User: What are we starting with, and how does it sit?

The target is CheD, a probable chemoreceptor glutamine deamidase from a WOR-3 bacterium: MESKRVGIGEICVRQGEALLSANGVGSCIVIILYESEKRVGGLAHCLLPTGDNESFKYPKGAIKGMLQRMEKMGADMKQIVAKLVGGASMFSGFKGQKIGERNVIETRRELNDLGIPIVAEDVFGNWGRTIFFNVNNGEVRVRSFQHGEKVL

The starting design is an 89-residue minibinder: MTLEEKKEIAVKLYKKGYKAYKGDSDDDTGFDIDDLSKEEARDMIEFLRNMADSGDYSLIAEATGYNDSEEIYEGIIYDAYFALQDILQ

Backbone model:
């Protein structure tokens, strides 16, 4: 099975037998888009909630980029669903980290505006996550040191 | 701030973020991010941004002895950067 680690500010779209992953997810938002009939899926590792619409550091740019690549691979755009992971607050000093919350809120807003349903989330909290997305079956595994492993 | 003070605080910020990343709430470093003045926070924001822009985390790796992937270094450094920005509002 092909394996690809998606870094901060990057996106990756694959079809069929592939495993996409993201490490070091604190306040960043990981956005997974999946079309199950064609088994076309993408993973984005976004750093900031708003900015240049052409940059994959932001949800809006990353979602647009993934959707364009998924369409080229034959995905049925009306069948795409989303899963979200991240948006933690890693430093709990003065009122916590606002950026994590904003990443989640802005991502939800963008997906809602596009009519893409969010079918699962593992967001907020105050710990780091590692994500594994199996494009072949759509499963998202979220691993943490003290909160175990979840399947989304 | 002197260069040596910036390096020392960067290592403390990373260690604090690394413990949070692992889900470890037992933080006995004695360092509190809220103890930084706004001027110190501005200095550290610039220092961490330069580190992330360069992708050179050797200062952290040497001081901590940690052997993590570049993504973990980068993610934690960005989280510290954002926490410092929150001090400035």
């Amino acid at each position: 099975m092909e394996s690809k680690r998606v870094g901060i500010g990057e996106i990756c779209v694959r079809q069929g037998e592939a495993l996409l992953s993201a490490n070091g997810v604190g306040s960043c938002i990981v956005i997974i888009l999946y079309e199950s009939e064609k088994r076309v899926g993408g993973l984005a590792h976004c750093l900031l909630p708003t900015g240049d619409n052409e940059s994959f550091k932001y949800p809006k740019g990353a979602i647009k980029g993934m959707l364009q690549r998924m369409e080229k691979m034959g995905a049925d755009m009306k069948q795409i669903v989303a899963k979200l992971v991240g948006g933690a607050s890693m430093f709990s000093g003065f009122k916590g980290q606002k950026i994590g919350e904003r990443n989640v809120i802005e991502t939800r807003r963008e997906l809602n505006d596009l009519g893409i349903p969010i079918v699962a989330e593992d967001v907020f909290g105050n710990w780091g996550r590692t994500i594994f997305f199996n494009v072949n079956n759509g499963e998202v595994r979220v691993r943490s040191f003290q909160h175990g492993e979840k399947v989304l | 701030m002197t260069l040596e003070e910036k390096k020392e605080i960067a290592v403390k910020l990373y260690k604090k973020g690394y413990k949070a990343y692992k889900g470890d709430s037992d933080d006995d470093t004695g360092f509190d991010i809220d103890d930084l003045s706004k001027e110190e926070a501005r200095d550290m924001i610039e220092f961490l941004r330069n580190m992330a822009d360069s992708g050179d985390y050797s200062l952290i790796a040497e001081a901590t002895g940690y052997n993590d992937s570049e993504e973990i270094y980068e993610g934690i450094i960005y989280d510290a950067y954002f926490a410092l920005q929150d001090i400035l509002q």

Model: Binder helix 1 sets Tyr21 against target Gly24, Met90, Gly128 and Phe145. Helix 4 runs from target Arg5 past Ser27 to Leu47, Leu48 and Ile99, and both helices touch target Phe91. Every structure and binding outcome here is computed rather than measured.

User: Is Tyr21Arg+Gly23His+Asp34Phe predicted to hold on more tightly? Tyr21 has those four partners, Gly23 grazes target Trp127 and Gln146, and Asp34 meets target Phe94.

Model: Seemingly not; its predicted grip loosens greatly, and no reliable pose emerges. Losing the aromatic ring at 21 is a plausible cause, but three mutations arrive together.

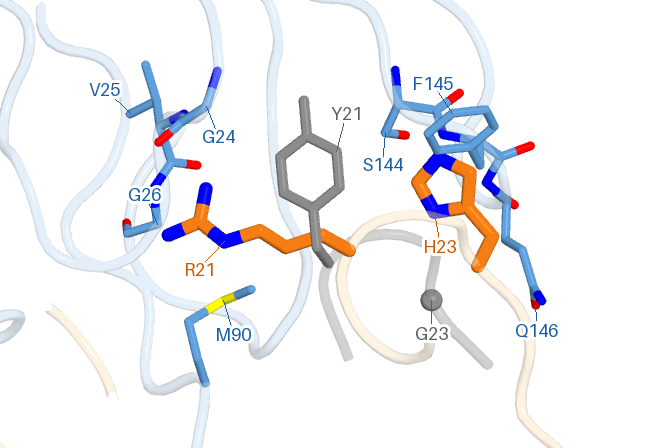
Tyr21Arg and Gly23His near target Gly24, Met90 and Phe145, with old side chains gray, new ones orange and target residues blue. Each close-up shows one of several predicted models, with close polar atoms joined by dashes; the discussion ignores those that don't recur across predictions.

User: Before I order Tyr78Glu, does it hurt predicted binding? Tyr78 rests against target Leu47.

Model: Yes, predicted binding suffers, and the pose becomes uncertain. A charged carboxylate is probably a poor replacement for a ring covering leucine.

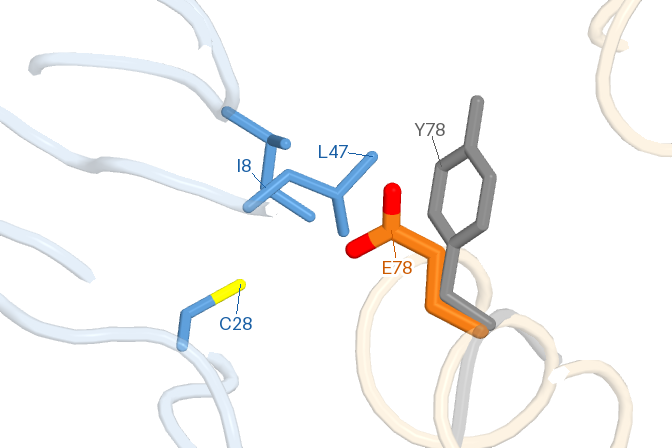
Tyr78Glu beside target Ile8 and Leu47.

User: Is Leu13Met+Tyr78Ile+Asp79Tyr predicted to bind less well than the parent? Leu13 brushes target Phe91, Tyr78 covers target Leu47, and Asp79 hydrogen-bonds to target Ser27's side chain and backbone.

Model: Yes, much weaker binding is predicted, without a dependable pose. Tyrosine may be too bulky for Asp79's polar niche, though the other mutations could contribute.

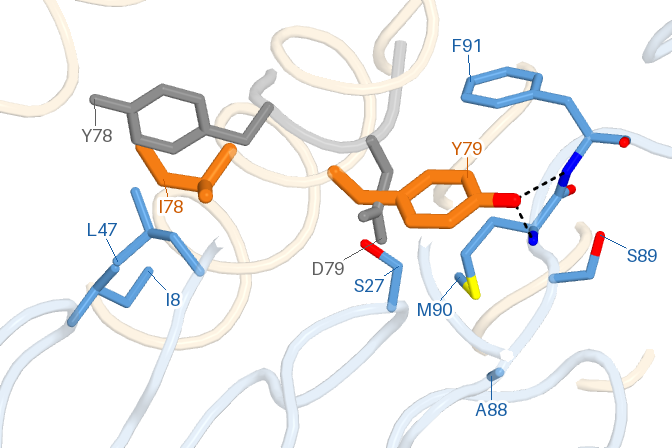
Asp79Tyr and Tyr78Ile near target Ser27, Leu47 and Met90.

User: Ala20Ser+Asp34Leu+Ala80Lys: keep, cut or indifferent? The old residues touch target Met90, Phe94 and Phe91, respectively.

Model: Cut; predicted binding worsens and the placement is unclear. Both alanines face greasy side chains, which may disfavor polar replacements.

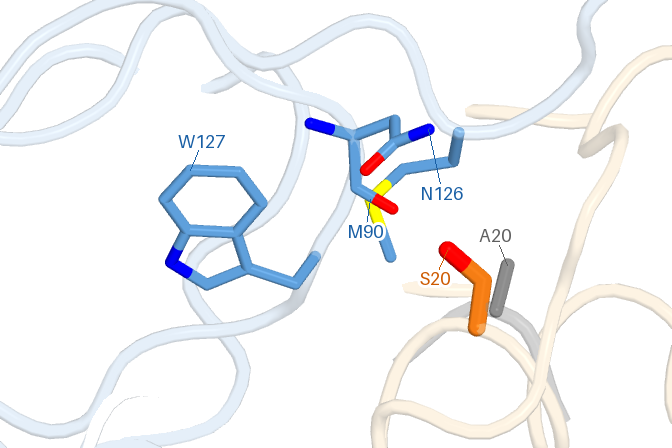
Ala20Ser near target Met90 and Trp127.

User: Is Asp86Ser expected to grip more tightly? Asp86 hydrogen-bonds to the backbone of target Lys98.

Model: Seemingly not; its predicted grip stays similar. Ser86 only skims target Lys95 and Gln97, so the lost bond appears dispensable.

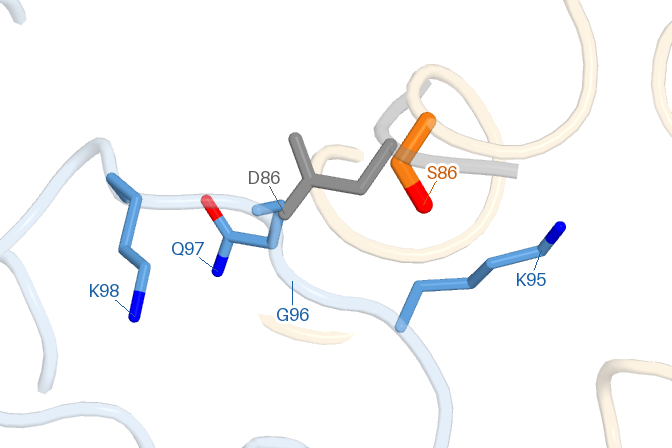
Asp86Ser beside target Lys95, Gln97 and Lys98.

User: Would Tyr18Arg+Lys22Gln+Glu62Lys hurt? Only Lys22 has a steady partner, target Phe145.

Model: No, it is predicted to be essentially neutral. Gln22 still leans on Phe145, suggesting that contact needs no charge, and the other two stay off the interface. Binder Ala20 and Tyr21 rearrange their contacts, with Ala20 taking over the backbone bond to target Gly128.

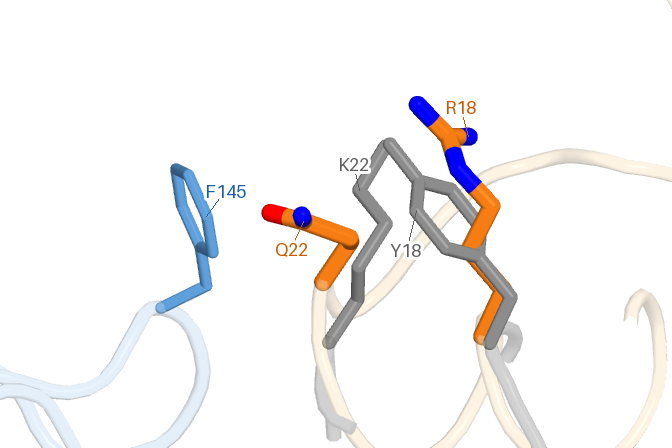
Lys22Gln and Tyr18Arg, with target Phe145.

User: Is Leu13Met+Ser69Tyr+Phe82Ala expected to bind less well? Leu13 grazes target Phe91, Ser69 grazes target Arg5 and Asn23, and Phe82 nestles against target Leu47, Leu48 and Ile99.

Model: Yes, far weaker binding is predicted, and the pose is unresolved. Alanine would leave that hydrophobic patch uncovered, a likely cause that this variant cannot isolate.

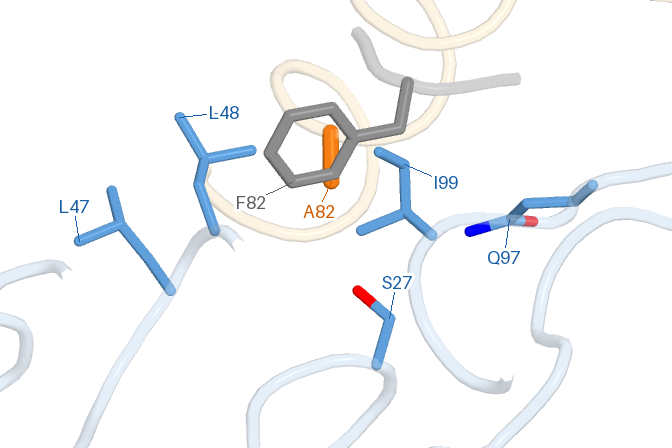
Phe82Ala facing target Leu47, Leu48 and Ile99.

User: What is your call on Phe82Met+Ala83Asn+Asp86Gln? Phe82 covers that patch, Ala83 touches target Phe91, and Asp86 bonds to target Lys98.

Model: Cut; predicted binding drops sharply, with no trustworthy pose. Position 86 tolerated serine, so I suspect the lost ring or the polar asparagine beside Phe91.

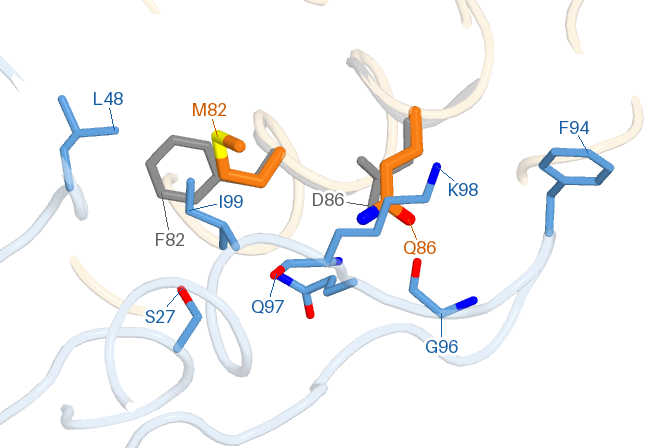
Phe82Met and Asp86Gln near target Leu48, Lys98 and Ile99.

User: Is Tyr21Val predicted to hold on more tightly? Besides its packing, Tyr21 shares a backbone hydrogen bond with target Gly128.

Model: Seemingly not; the modelled grip is far looser and the pose uncertain. This single mutation shows that the tyrosine matters. Valine is hydrophobic, but probably too short to span target Gly24, Met90 and Phe145.

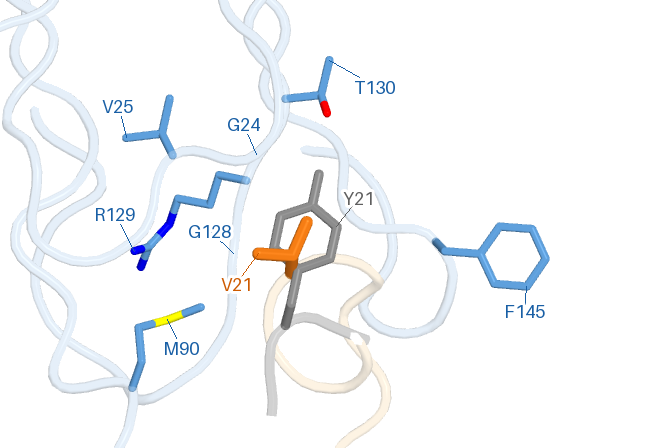
Tyr21Val among target Gly24, Met90, Gly128 and Phe145.

User: Before Asp24Gly goes on the order sheet, does it hurt? Binder Asp24, in a loop, only brushes target Gln146.

Model: No, the prediction is essentially neutral. Glycine brushes Gln146 too, so the side chain apparently adds little.

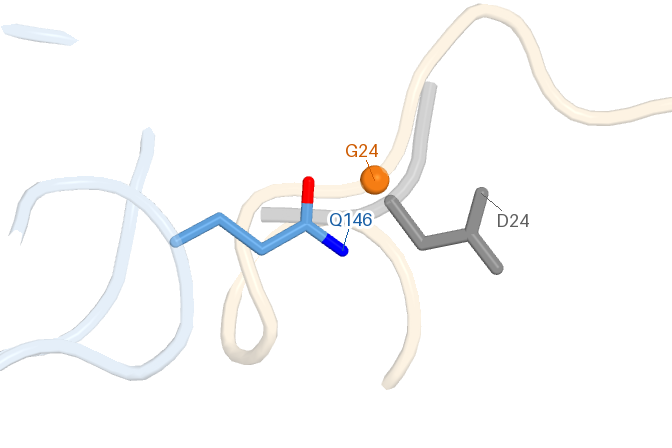
Asp24Gly beside target Gln146.

User: Would Lys22Leu+Phe82Tyr+Gln89Leu be expected to bind less well than the parent? Lys22 meets target Phe145, Phe82 covers the leucine patch, and Gln89 has no lasting contact.

Model: Yes, its predicted binding is much weaker, with no settled pose. An added hydroxyl may fit that nonpolar patch badly, although the two new leucines could share the blame.

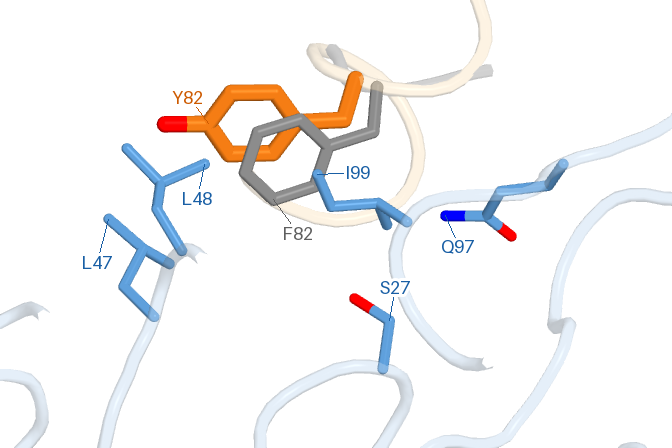
Phe82Tyr near target Leu47, Leu48 and Ile99.

User: Keep or cut Ala20Val+Ile72Tyr+Tyr78Gln? Ala20 touches target Met90, Ile72 skims target Gly24, and Tyr78 lies on target Leu47.

Model: Cut; computed binding falls steeply, leaving no credible pose. Tyr78's ring is gone again, and larger residues at 20 and 72 may add crowding.

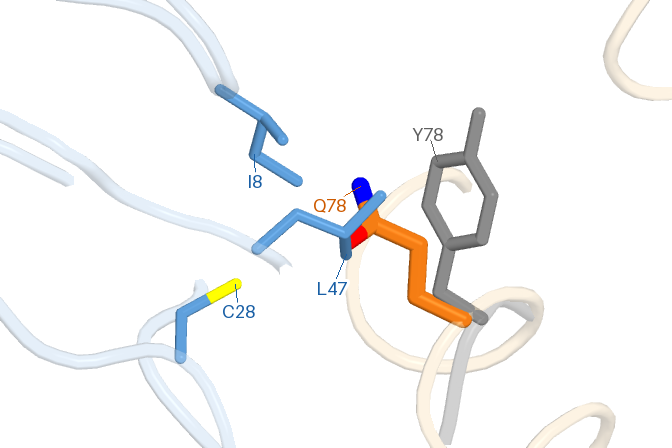
Tyr78Gln beside target Ile8 and Leu47.

User: Is the modelled grip of Tyr21Ser+Asp24Tyr+Ile72Thr any tighter? Tyr21 reaches target Met90 and Phe145, while Asp24 and Ile72 graze target Gln146 and Gly24, respectively.

Model: Seemingly not; its predicted grip loosens and its placement is doubtful. That fits a need for the ring at 21, though the contacts don't explain why it suffers less than Tyr21Val.

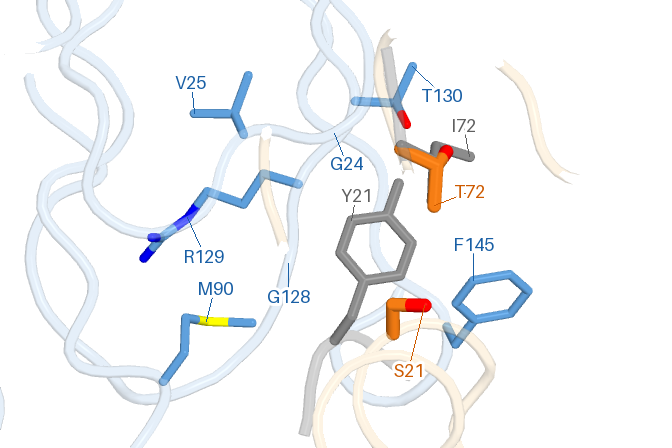
Tyr21Ser and Ile72Thr near target Gly24, Met90 and Phe145.

User: Does Gly75Thr hurt predicted binding? Gly75, in helix 4, lies just within reach of target Ile8 and Gly24.

Model: No, it is actually predicted to help, and this variant becomes the parent. Thr75 sits against target Gly24 and hydrogen-bonds to the backbones of Gly24 and Gly26. Glycines leave their backbone accessible, so a short hydroxyl side chain can plausibly fill the gap and satisfy those polar groups.

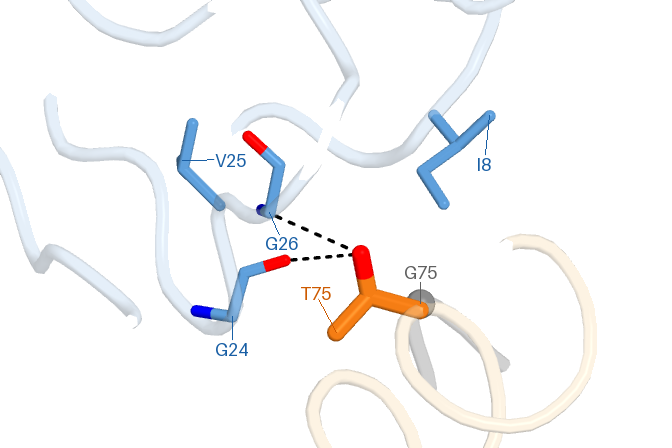
Gly75Thr beside target Ile8, Gly24 and Gly26.

User: Is Lys22Arg+Glu71Asp+Asp86Glu predicted to bind less well? Lys22 touches target Phe145, Glu71 meets target Asn23 and forms a salt bridge with Arg5, and Asp86 bonds to target Lys98.

Model: No, better binding is expected, and all three carry forward. Arg22 stays on Phe145, Asp71 keeps the salt bridge and packs against Arg5 and Asn23, and Glu86 only skims the target loop around Lys98. Every charge is preserved, so the fit may simply be finer; the contacts single out no mutation.

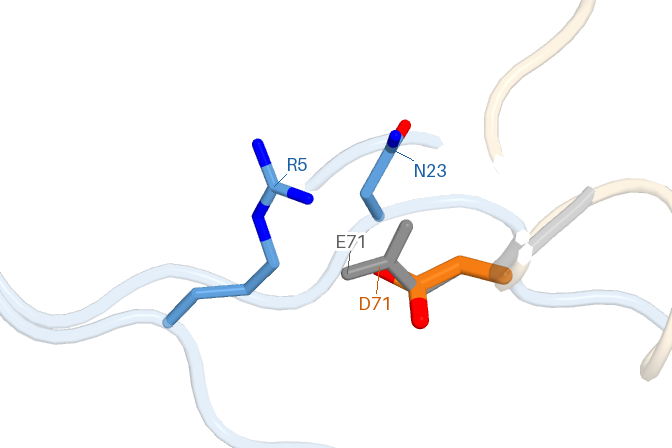
Glu71Asp beside target Arg5 and Asn23.

User: Give me a call on Ile33Val+Glu74Ile+Glu86Ile. Ile33 touches target Phe94, Glu74 touches target Ile8, and Glu86 skims that loop.

Model: Cut; predicted binding is much worse and the pose unreliable. Two beta-branched isoleucines might strain helix 4, and valine has less reach toward Phe94, but the cause is unclear.

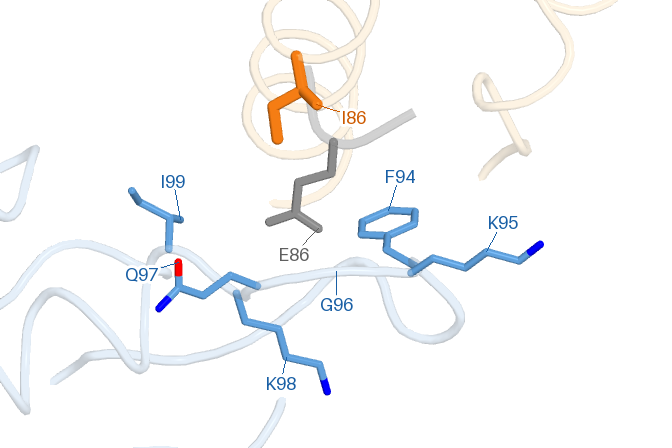
Glu86Ile along the target stretch from Phe94 to Ile99.

User: Is Tyr18Arg+Ile33Leu+Tyr81Lys expected to hold on more tightly? Ile33 rests on target Phe94, and neither tyrosine has a steady target contact.

Model: Seemingly yes; predicted binding improves, making this the parent. Leu33 reaches both target Phe91 and Phe94, and binder Glu86 gains a hydrogen bond to the backbone of target Ile99. Arg18 and Lys81 stay off the interface. Leucine's broader packing is a plausible reason, though it is never tested alone.

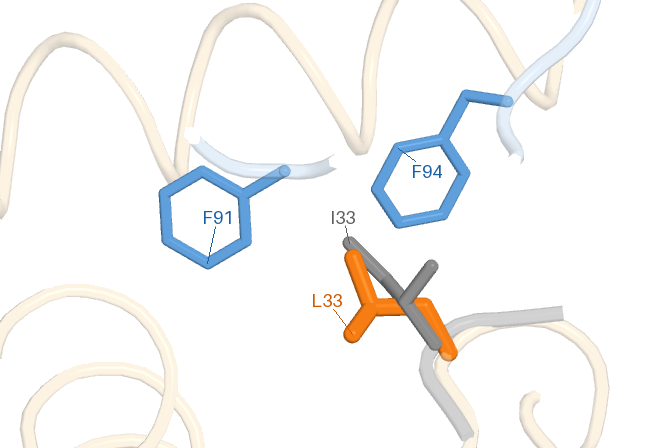
Ile33Leu beside target Phe91 and Phe94.

User: Would Lys16Arg+Asp79Arg+Ile87Gln hurt? Lys16 lies on target Phe91, Asp79 bonds to target Ser27 beside Met90 and Phe91, and Ile87 grazes target Phe94.

Model: Yes, predicted binding suffers badly, with no convincing pose. A long cation probably cannot reproduce aspartate's close hydrogen bonds, though the other mutations may matter too.

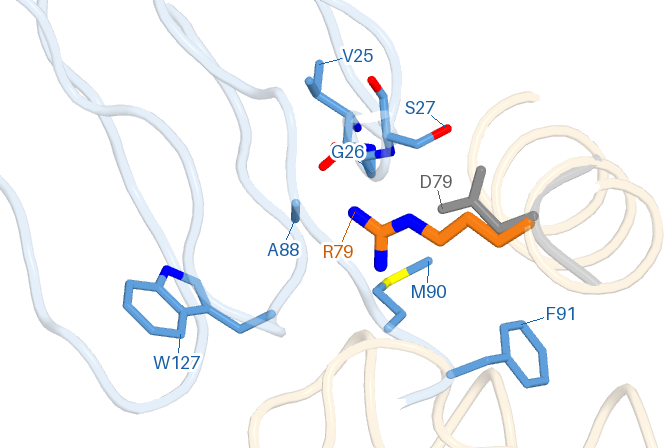
Asp79Arg near target Ser27, Met90 and Phe91.

User: Which design comes out best?

Model: The one combining Tyr18Arg+Lys22Arg+Ile33Leu+Glu71Asp+Gly75Thr+Tyr81Lys+Asp86Glu, with a confidently modelled interface and far better predicted binding than the start: MTLEEKKEIAVKLYKKGRKAYRGDSDDDTGFDLDDLSKEEARDMIEFLRNMADSGDYSLIAEATGYNDSEDIYETIIYDAKFALQEILQ

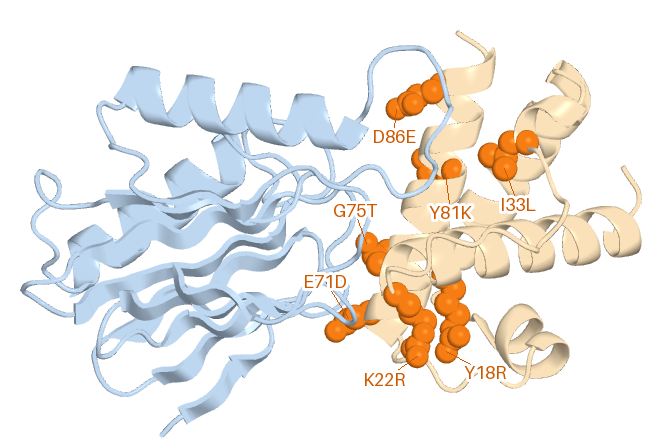
The final complex, with the target pale blue, the binder pale orange and mutated side chains as orange spheres.

User: What does this target want from a binder?

Model: The predictions favor aromatic rings on its hydrophobic patches: Tyr21 against target Met90 and Phe145, Tyr78 on target Leu47, and Phe82 on target Leu47, Leu48 and Ile99. Single mutations support the two tyrosines, while the case for Phe82 rests on combined ones.

They also favor short polar side chains along the target loop from Gly24 to Ser27. Thr75 is the one individually isolated gain, and Asp79 bonds to Ser27. Around target Met90, Phe91 and Phe94, the best design keeps alanines at 20, 80 and 83 and adds Leu33, while an acid at 71 pairs with target Arg5. Binder positions 22, 24 and 86 accept some variation.

The predictions argue against replacing those rings and, less directly, against bulky residues at 79 or polar ones in place of the alanines.